# Shaping a nanobody against a peptidase inhibitor I36 protein

How does a protein grip a surface made of exposed hydrophobic side chains, glycine-rich backbone and a few acidic groups? The first call for close packing, the second for well-placed hydrogen bonds, and the third for attention to charge. A nanobody faced all three demands at this site on a family I36 peptidase inhibitor from Actinomycetes.

Target sequence: MASLAIPACASGWLCLWEDANGGGRRLIFQSEGWQSLVPYGFERKTSSWRNNQPCSDAAILGDGAGGVLNLGDCAYGASMGSWDNRAVDVGA

Starting nanobody: QVQLVESGGGLVQAGGSLRLSCAASGFTSDNVMYWWYRQAPGKEREWVAAIYLLYNKKWYADSVKGRFTISRDNAKNTVYLQMNSLKPEDTAVYYCNVNIFDSSGLSTQYWGQGTQVTVSA

Backbone model:
């Protein structure tokens, strides 16, 4: 069942998961730039995230229609509310 | 009421330069992300450049890297797009967009009216 521990995400990385609570397939990002999730088959699949980049490095998700979500720095989102399964690109 | 007004568009020869301005009013937060988008006739609107003001973090589409520069005026609520080495393929209506973040990271977006850029061969 659901883990109580914060899911692993290496220091310096942004991690996105397919399921809530760090479940399912994981993608990791460290590179600068605005990147599409489509090449990874991950568009509209993100349900949880952890931003373990240096605190002061925002991570931003985009919906492809001009909307964005600021994930914040040094933070973890176990679920995503209205942004569940919505993101199509990312800026780390 | 938030408003964005683009200006600086026009007709220019290939290889030339233009600077677009996006003058914003109705908010005073730096926890915002500005975008420049463009739309050519018969094509989908595509992003070109972005700046997150609070972190002064910038992104560029691959098609414009090295030619376009996004910047802000420290004294005014204005964002610029400096477009150098223009090509006919850059011909489009250019739109300014701002996303204003709340404390939870959710945003409200606003769009300007657009400014036409036409690059002749």
């Amino acid at each position: 069942m659901a883990s109580l521990a914060i899911p692993a995400c290496a220091s310096g990385w942004l991690c996105l998961w397919e399921d809530a609570n760090g479940g399912g397939r994981r993608l990791i990002f460290q590179s600068e730039g605005w990147q599409s999730l489509v090449p990874y088959g991950f568009e509209r699949k993100t349900s949880s995230w952890r931003n373990n980049q240096p605190c002061s490095d925002a991570a931003i998700l985009g919906d492809g229609a001009g909307g964005v979500l600021n994930l914040g720095d040094c933070a973890y989102g176990a679920s995503m509310g209205s942004w569940d399964n919505r993101a199509v690109d990312v800026g780390a | 009421q938030v408003q964005l007004v683009e200006s600086g568009g026009g007709l220019v020869q290939a290889g030339g330069s233009l600077r677009l301005s996006c003058a914003a009013s109705g908010f005073t937060s730096d926890n915002v992300m500005y975008w420049w988008y463009r739309q050519a006739p018969g094509k989908e609107r595509e992003w070109v450049a972005a700046i997150y003001l609070l972190y002064n973090k910038k992104w560029y589409a691959d098609s414009v890297k090295g030619r376009f520069t996004i910047s802000r005026d420290n004294a005014k609520n204005t964002v610029y797009l400096q477009m150098n080495s223009l090509k006919p393929e850059d011909t489009a209506v250019y739109y300014c967009n701002v996303n204003i973040f709340d404390s939870s990271g959710l945003s409200t977006q606003y769009w300007g009216q657009g400014t036409q850029v036409t690059v002749s061969a």

All structures and binding effects described here were computed, and none was measured. Numbering runs sequentially along each chain rather than following an antibody scheme. Every changed position belongs to the binder, and each round was built on, and compared with, the best design so far.

## Round 1: Y to K at position 52, F to Y at position 101

The binder's Y52 packed against target A58, I60 and N70 and hydrogen-bonded to N70, while F101 lay on the target strand at V68, L69 and N70. The predicted effect was strongly negative. No reliable binding arrangement emerged, perhaps because both changes brought polarity into a largely hydrophobic patch.

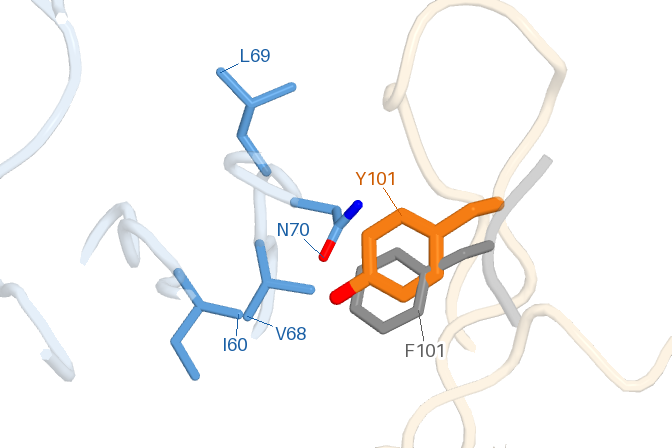
F to Y at position 101 near target I60, V68, L69 and N70, with the old side chain gray, the new one orange and target residues blue. These views use one predicted model apiece and draw its polar contacts as dashes; a bond that most other predictions lack is treated as absent in the text.

## Round 2: W to Q at position 35, S to Y at position 107

W35 rested on target W34 and V68, and S107 hydrogen-bonded to the backbone of target V68. The pair was predicted to be neutral and was not kept. Q35 and framework Y37 bonded to the target's G66 backbone and Y107 packed on its L69, possibly offsetting lost hydrogen bonds from binder G105, S107 and Q109.

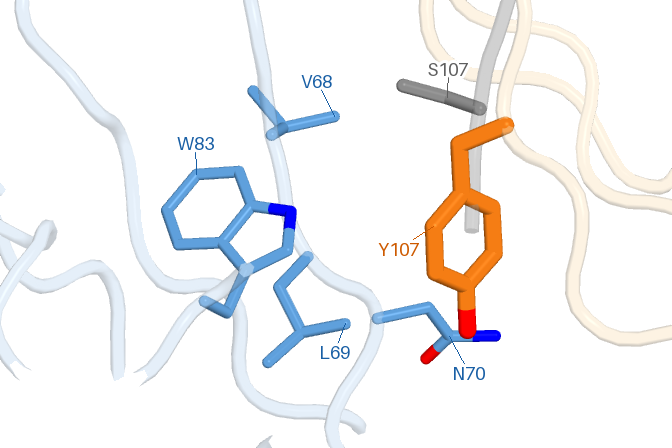
S to Y at position 107, beside target V68, L69, N70 and W83.

## Round 3: Y to I at position 55, F to G at position 101

Y55 lay against target S56 and A58, and F101 covered target V68 to N70. This variant scored far below the starting design, and its placement on the target was uncertain. Removing the whole ring at 101 was a plausible cause, though the changes were not separated.

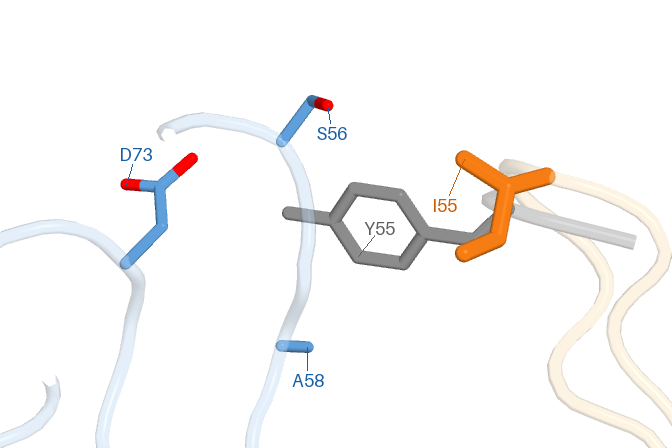
Y to I at position 55, laid onto the earlier design's pose, near target S56, A58 and D73.

## Round 4: G to E at position 105, L to T at position 106

In CDR3, G105 made a backbone-to-backbone hydrogen bond with target N70, and L106 packed on target L69. The modelled interaction got weaker. Both new residues only grazed the target, and binder N99 lost its bond to target V68, suggesting that the loop sat less snugly along the strand.

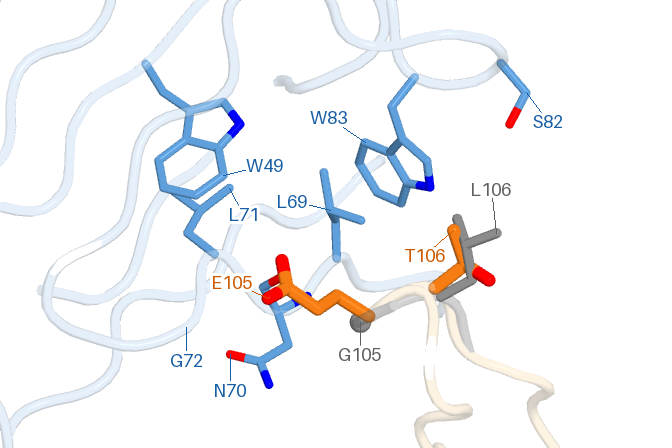
G to E at position 105 and L to T at position 106, near target L69, N70 and W83.

## Round 5: Y to K at position 55, W to I at position 59

In CDR2, Y55 touched target S56 and A58, while W59 packed on target G33 and W34. Together the changes were predicted to strengthen binding, and both were carried forward. K55 still touched A58, but also bonded to the S56 backbone and formed a salt bridge with target D73. I59 retained the tryptophan's partners. A positive charge beside this acidic region probably helped, although it was not tested alone.

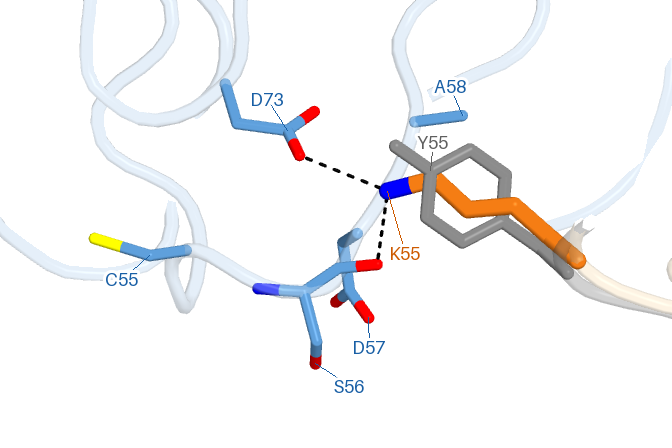
Y to K at position 55, among target C55, S56, D57, A58 and D73.

## Round 6: K to F at position 55, I to S at position 59

K55 held target S56, A58 and D73, and I59 sat on target G33 and W34. The changes were predicted to be strongly deleterious. Neither F55 nor S59 made more than glancing contact, so the design had apparently surrendered both a salt bridge and hydrophobic cover.

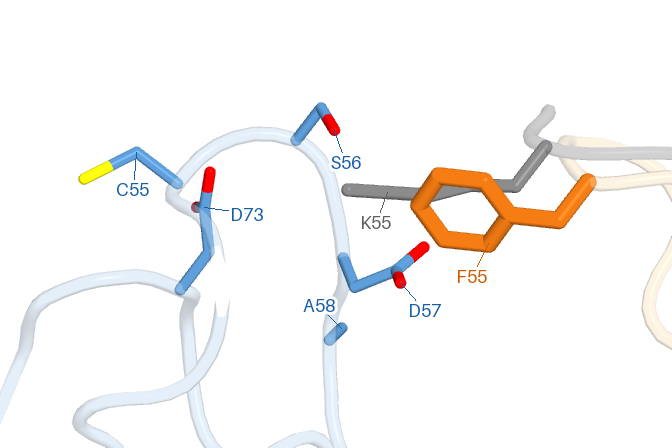
K to F at position 55, near target S56, A58 and D73.

## Round 7: Y to G at position 52, S to E at position 104

Y52 packed on target A58 and bonded to target N70, which S104 only brushed. The variant scored far below the best design so far. G52 had no lasting contact, E104 remained peripheral, and binder K55 traded target D73 for target D57. The space vacated by the tyrosine was the likelier problem.

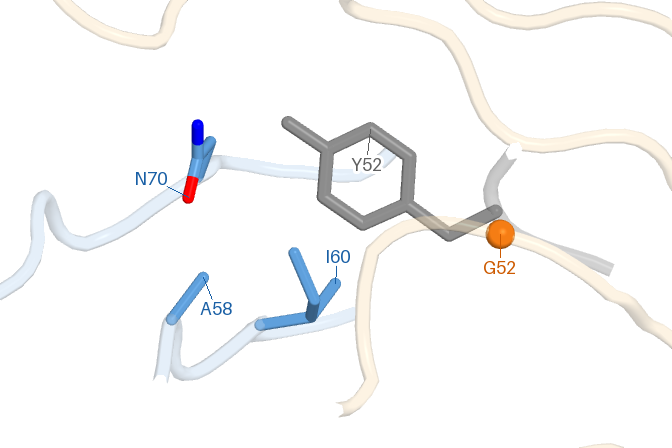
Y to G at position 52, facing target A58, I60 and N70.

## Round 8: K to N at position 57, G to P at position 105

The binder's K57 bonded to the backbone of target A92, and G105 to that of target N70. Predicted binding weakened sharply, and no dependable complex was obtained. Proline lacks a backbone NH and restricts loop shape, which may have mattered alongside the loss of the lysine.

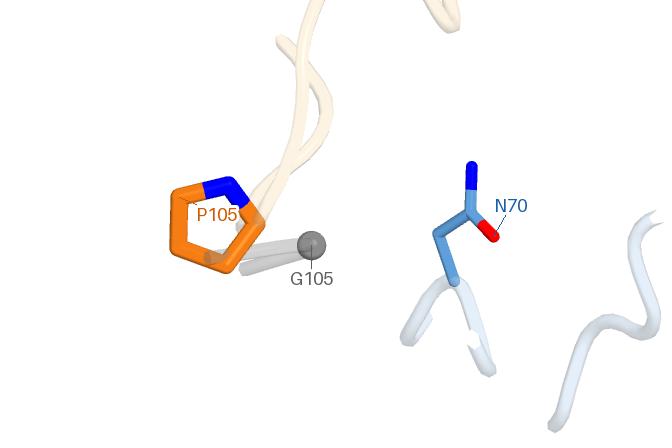
G to P at position 105, next to target N70.

## Round 9: Y to N at position 52, K to D at position 55

Y52 engaged target A58 and N70, and K55 paired with target D73. The modelled interaction got much weaker. Both replacements made only faint contact, and binder L106 came off target L69. Asparagine was probably too short, while aspartate put negative charge near the target's D57 and D73.

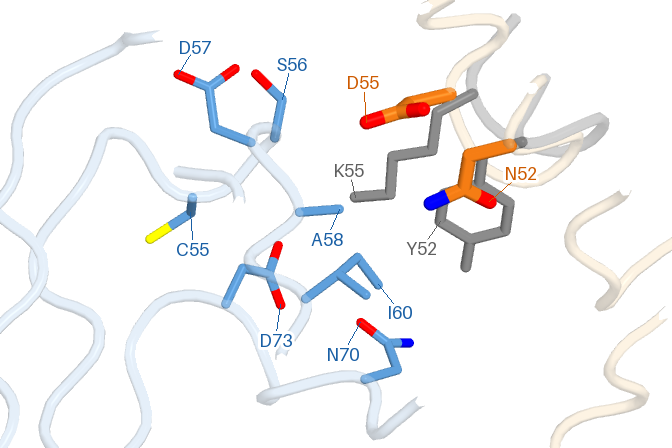
Y to N at position 52 and K to D at position 55, near target D57, A58, I60, N70 and D73.

## Round 10: I to F at position 59, N to V at position 99

I59 packed on target G33 and W34. N99 touched target V68 and hydrogen-bonded to the target backbone at G66 and V68. The predicted effect was negative. F59 extended its packing to target G91, but V99 kept only the packing on V68. Valine's side chain cannot form hydrogen bonds, which likely outweighed any gain from the ring.

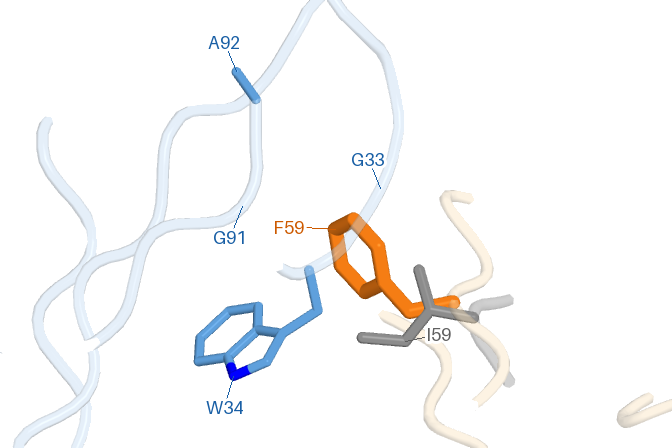
I to F at position 59, against target G33, W34 and G91.

## Round 11: I to M at position 59, F to Q at position 101

I59 covered target G33 and W34, and F101 lay on target V68 and N70. The pair was predicted to weaken binding greatly, leaving no trustworthy model of the interface. Since methionine preserved hydrophobic character, suspicion fell mainly on the loss of the ring at 101.

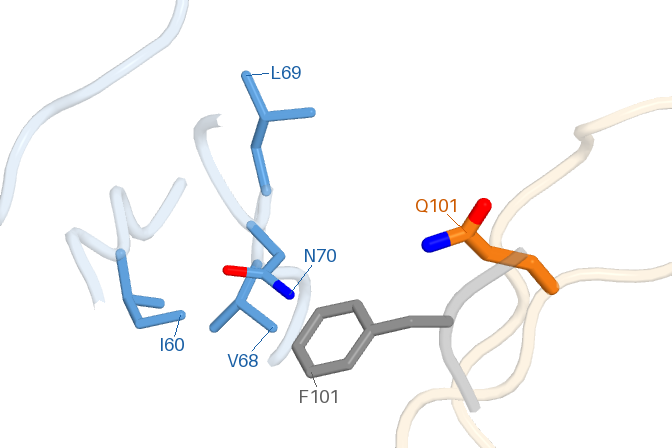
F to Q at position 101, laid onto the earlier design's pose, near target I60, V68, L69 and N70.

## Round 12: M to F at position 33

The binder's M33, in CDR1, packed on target I60. This single change was predicted to be beneficial and was kept. F33 spanned target I60 and V68, while binder W35 and Y37 gained hydrogen bonds to the target's G66 backbone, although Q109 lost its bond to target A65. A broad, rigid ring seemed to fill this hydrophobic patch better than a flexible chain.

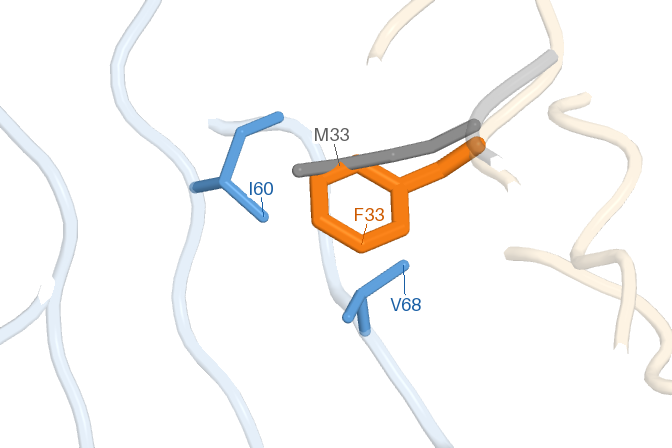
M to F at position 33, against target I60 and V68.

## Round 13: I to W at position 59, Q to P at position 109

I59 now touched only target W34, and Q109 packed on target G66 and G67 without its earlier hydrogen bond. The variant scored above the best design so far and replaced it. The restored W59 covered target G33, W34, A58 and G91, and P109 kept the glycine contacts. Binder K55 shifted its backbone bonding to target C55 and D57. Wider packing, a stiffer CDR3 or both could have been responsible.

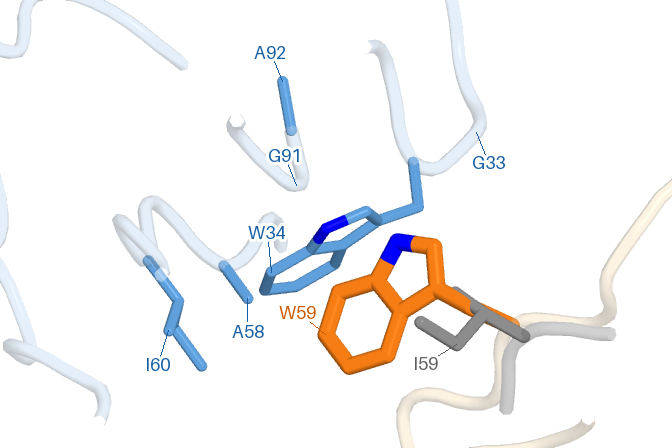
I to W at position 59, among target G33, W34, A58 and G91.

## Round 14: L to F at position 106

L106 packed on target L69. The predicted effect was neutral, so leucine stayed. F106 kept that contact and reached target W83 as well, but the added contact brought no clear benefit, for reasons the model left unexplained.

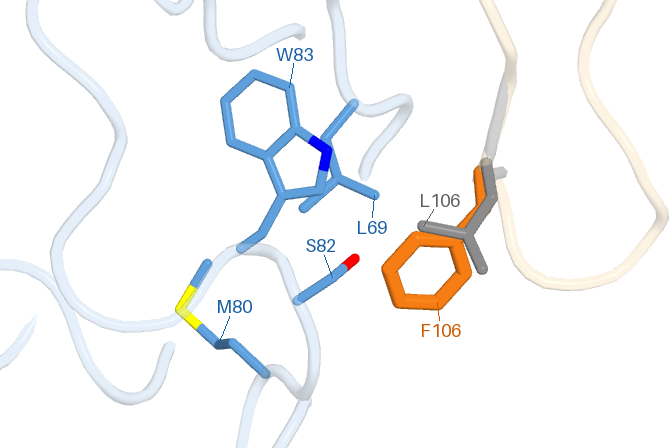
L to F at position 106, near target L69 and W83.

## Round 15: Y to W at position 52, N to S at position 99

Y52 packed on target I60 and bonded to target N70, while N99 bridged the target backbone at G66 and V68. The changes were predicted to be highly deleterious. W52 packed on A58, I60 and N70 but made no hydrogen bond, and S99 reached only G66. Extra bulk apparently could not replace well-placed polar groups.

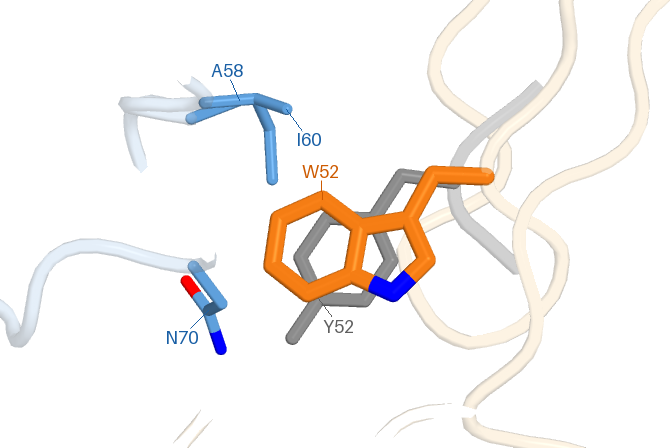
Y to W at position 52, facing target A58, I60 and N70.

## Round 16: N to Q at position 99, F to L at position 101

N99 bonded to the backbone of target G66 and V68, and F101 packed along target V68 to N70. Conservative as the changes were, the predicted effect was severely negative, with no credible docking arrangement. A longer amide, a smaller hydrophobe or both may have spoiled a close fit.

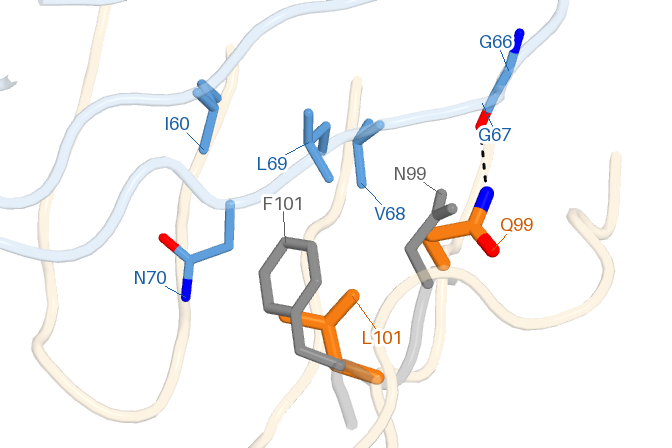
N to Q at position 99 and F to L at position 101, along target G66 to N70.

## Round 17: G to D at position 105

G105 paired its backbone with that of target N70. This variant scored below the best design so far. D105 kept that bond and added another hydrogen bond and packing with N70, so the local contacts did not explain the result. Binder K55 lost its backbone bonds to the target, and the loop may also have preferred glycine's conformational freedom.

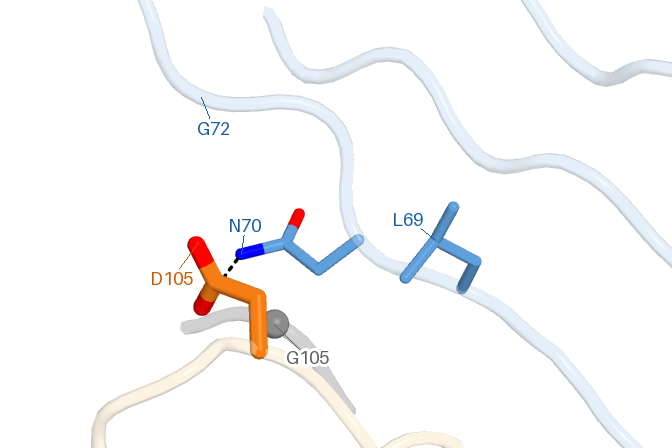
G to D at position 105, beside target L69, N70 and G72.

## Round 18: Y to Q at position 52, N to E at position 97

Y52 engaged target I60 and N70, and N97 packed on target G66. The modelled interaction became far weaker. Q52 scarcely reached the target. E97 still touched G66, but binder W35 and Y37 lost their bonds to it, suggesting that both regions had been disturbed.

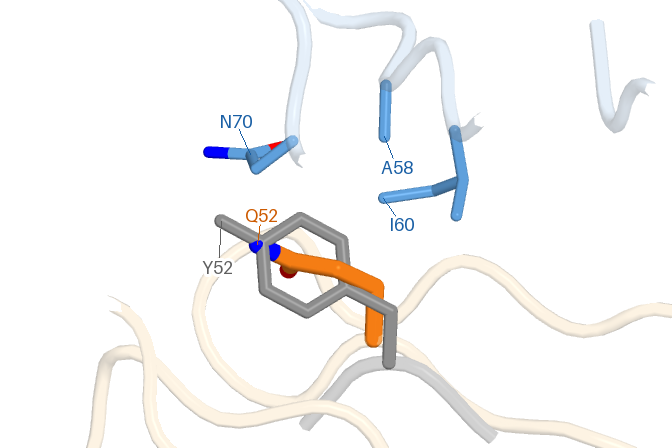
Y to Q at position 52, near target A58, I60 and N70.

## Round 19: W to R at position 35, G to T at position 105

W35 packed on target W34, G66 and V68 and bonded to the G66 backbone, while G105 bonded to target N70. The pair was predicted to weaken binding substantially. R35 kept only the hydrogen bond, T105 lost its hold on N70, and binder Y37 left G66. Charge beside hydrophobic residues and branching at 105 were both plausible causes.

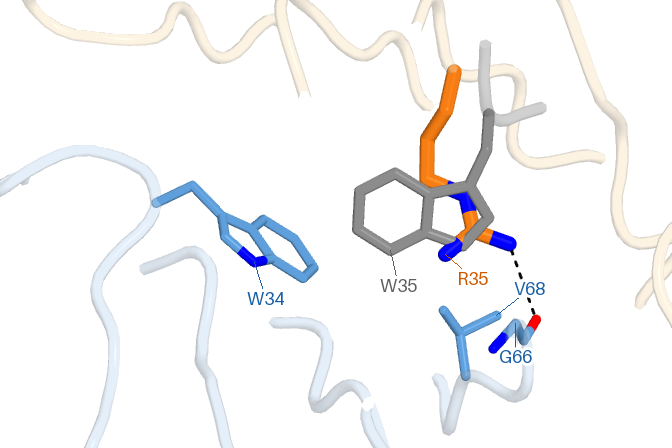
W to R at position 35, near target W34, G66 and V68.

## The final design

The design from round 13 was the best overall, scoring far above the start with a confidently modelled interface. Its net changes were M to F at position 33, Y to K at position 55 and Q to P at position 109.

Final sequence: QVQLVESGGGLVQAGGSLRLSCAASGFTSDNVFYWWYRQAPGKEREWVAAIYLLKNKKWYADSVKGRFTISRDNAKNTVYLQMNSLKPEDTAVYYCNVNIFDSSGLSTPYWGQGTQVTVSA

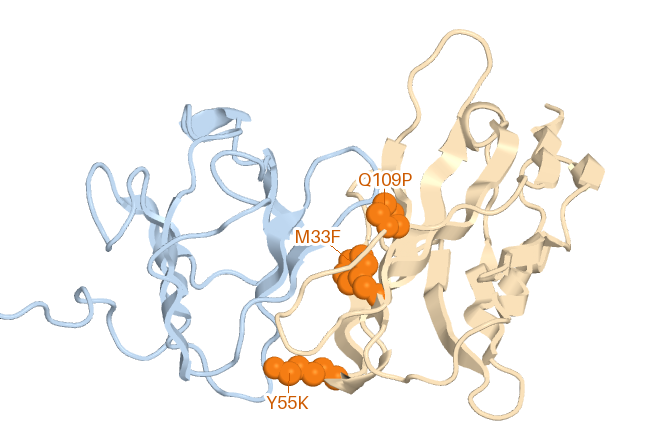
The whole final complex, with the target pale blue, the binder pale orange and side chains that differ from the start as orange spheres.

## What this target wants from a binder

The predictions favored aromatic cover for target W34, I60 and V68, supplied by binder F33, W35, W47, Y52, W59 and F101. Phenylalanine at 33 had the most direct support. Every variant lacking Y52 or F101 scored far lower, although each carried another change. Positions 35 and 59 tolerated some replacements, and 106 accepted leucine or phenylalanine.

The target's exposed backbone from G66 to N70 was best matched in the models by asparagine at binder position 99 and glycine at 105, supported by W35, Y37 and S107, with P109 against the target's glycines. Near target D57 and D73, the predictions favored lysine at 55.

They argued against negative charge at 55, any tested side chain at 105, and giving up the hydrogen bonds of Y52 or N99 for extra packing.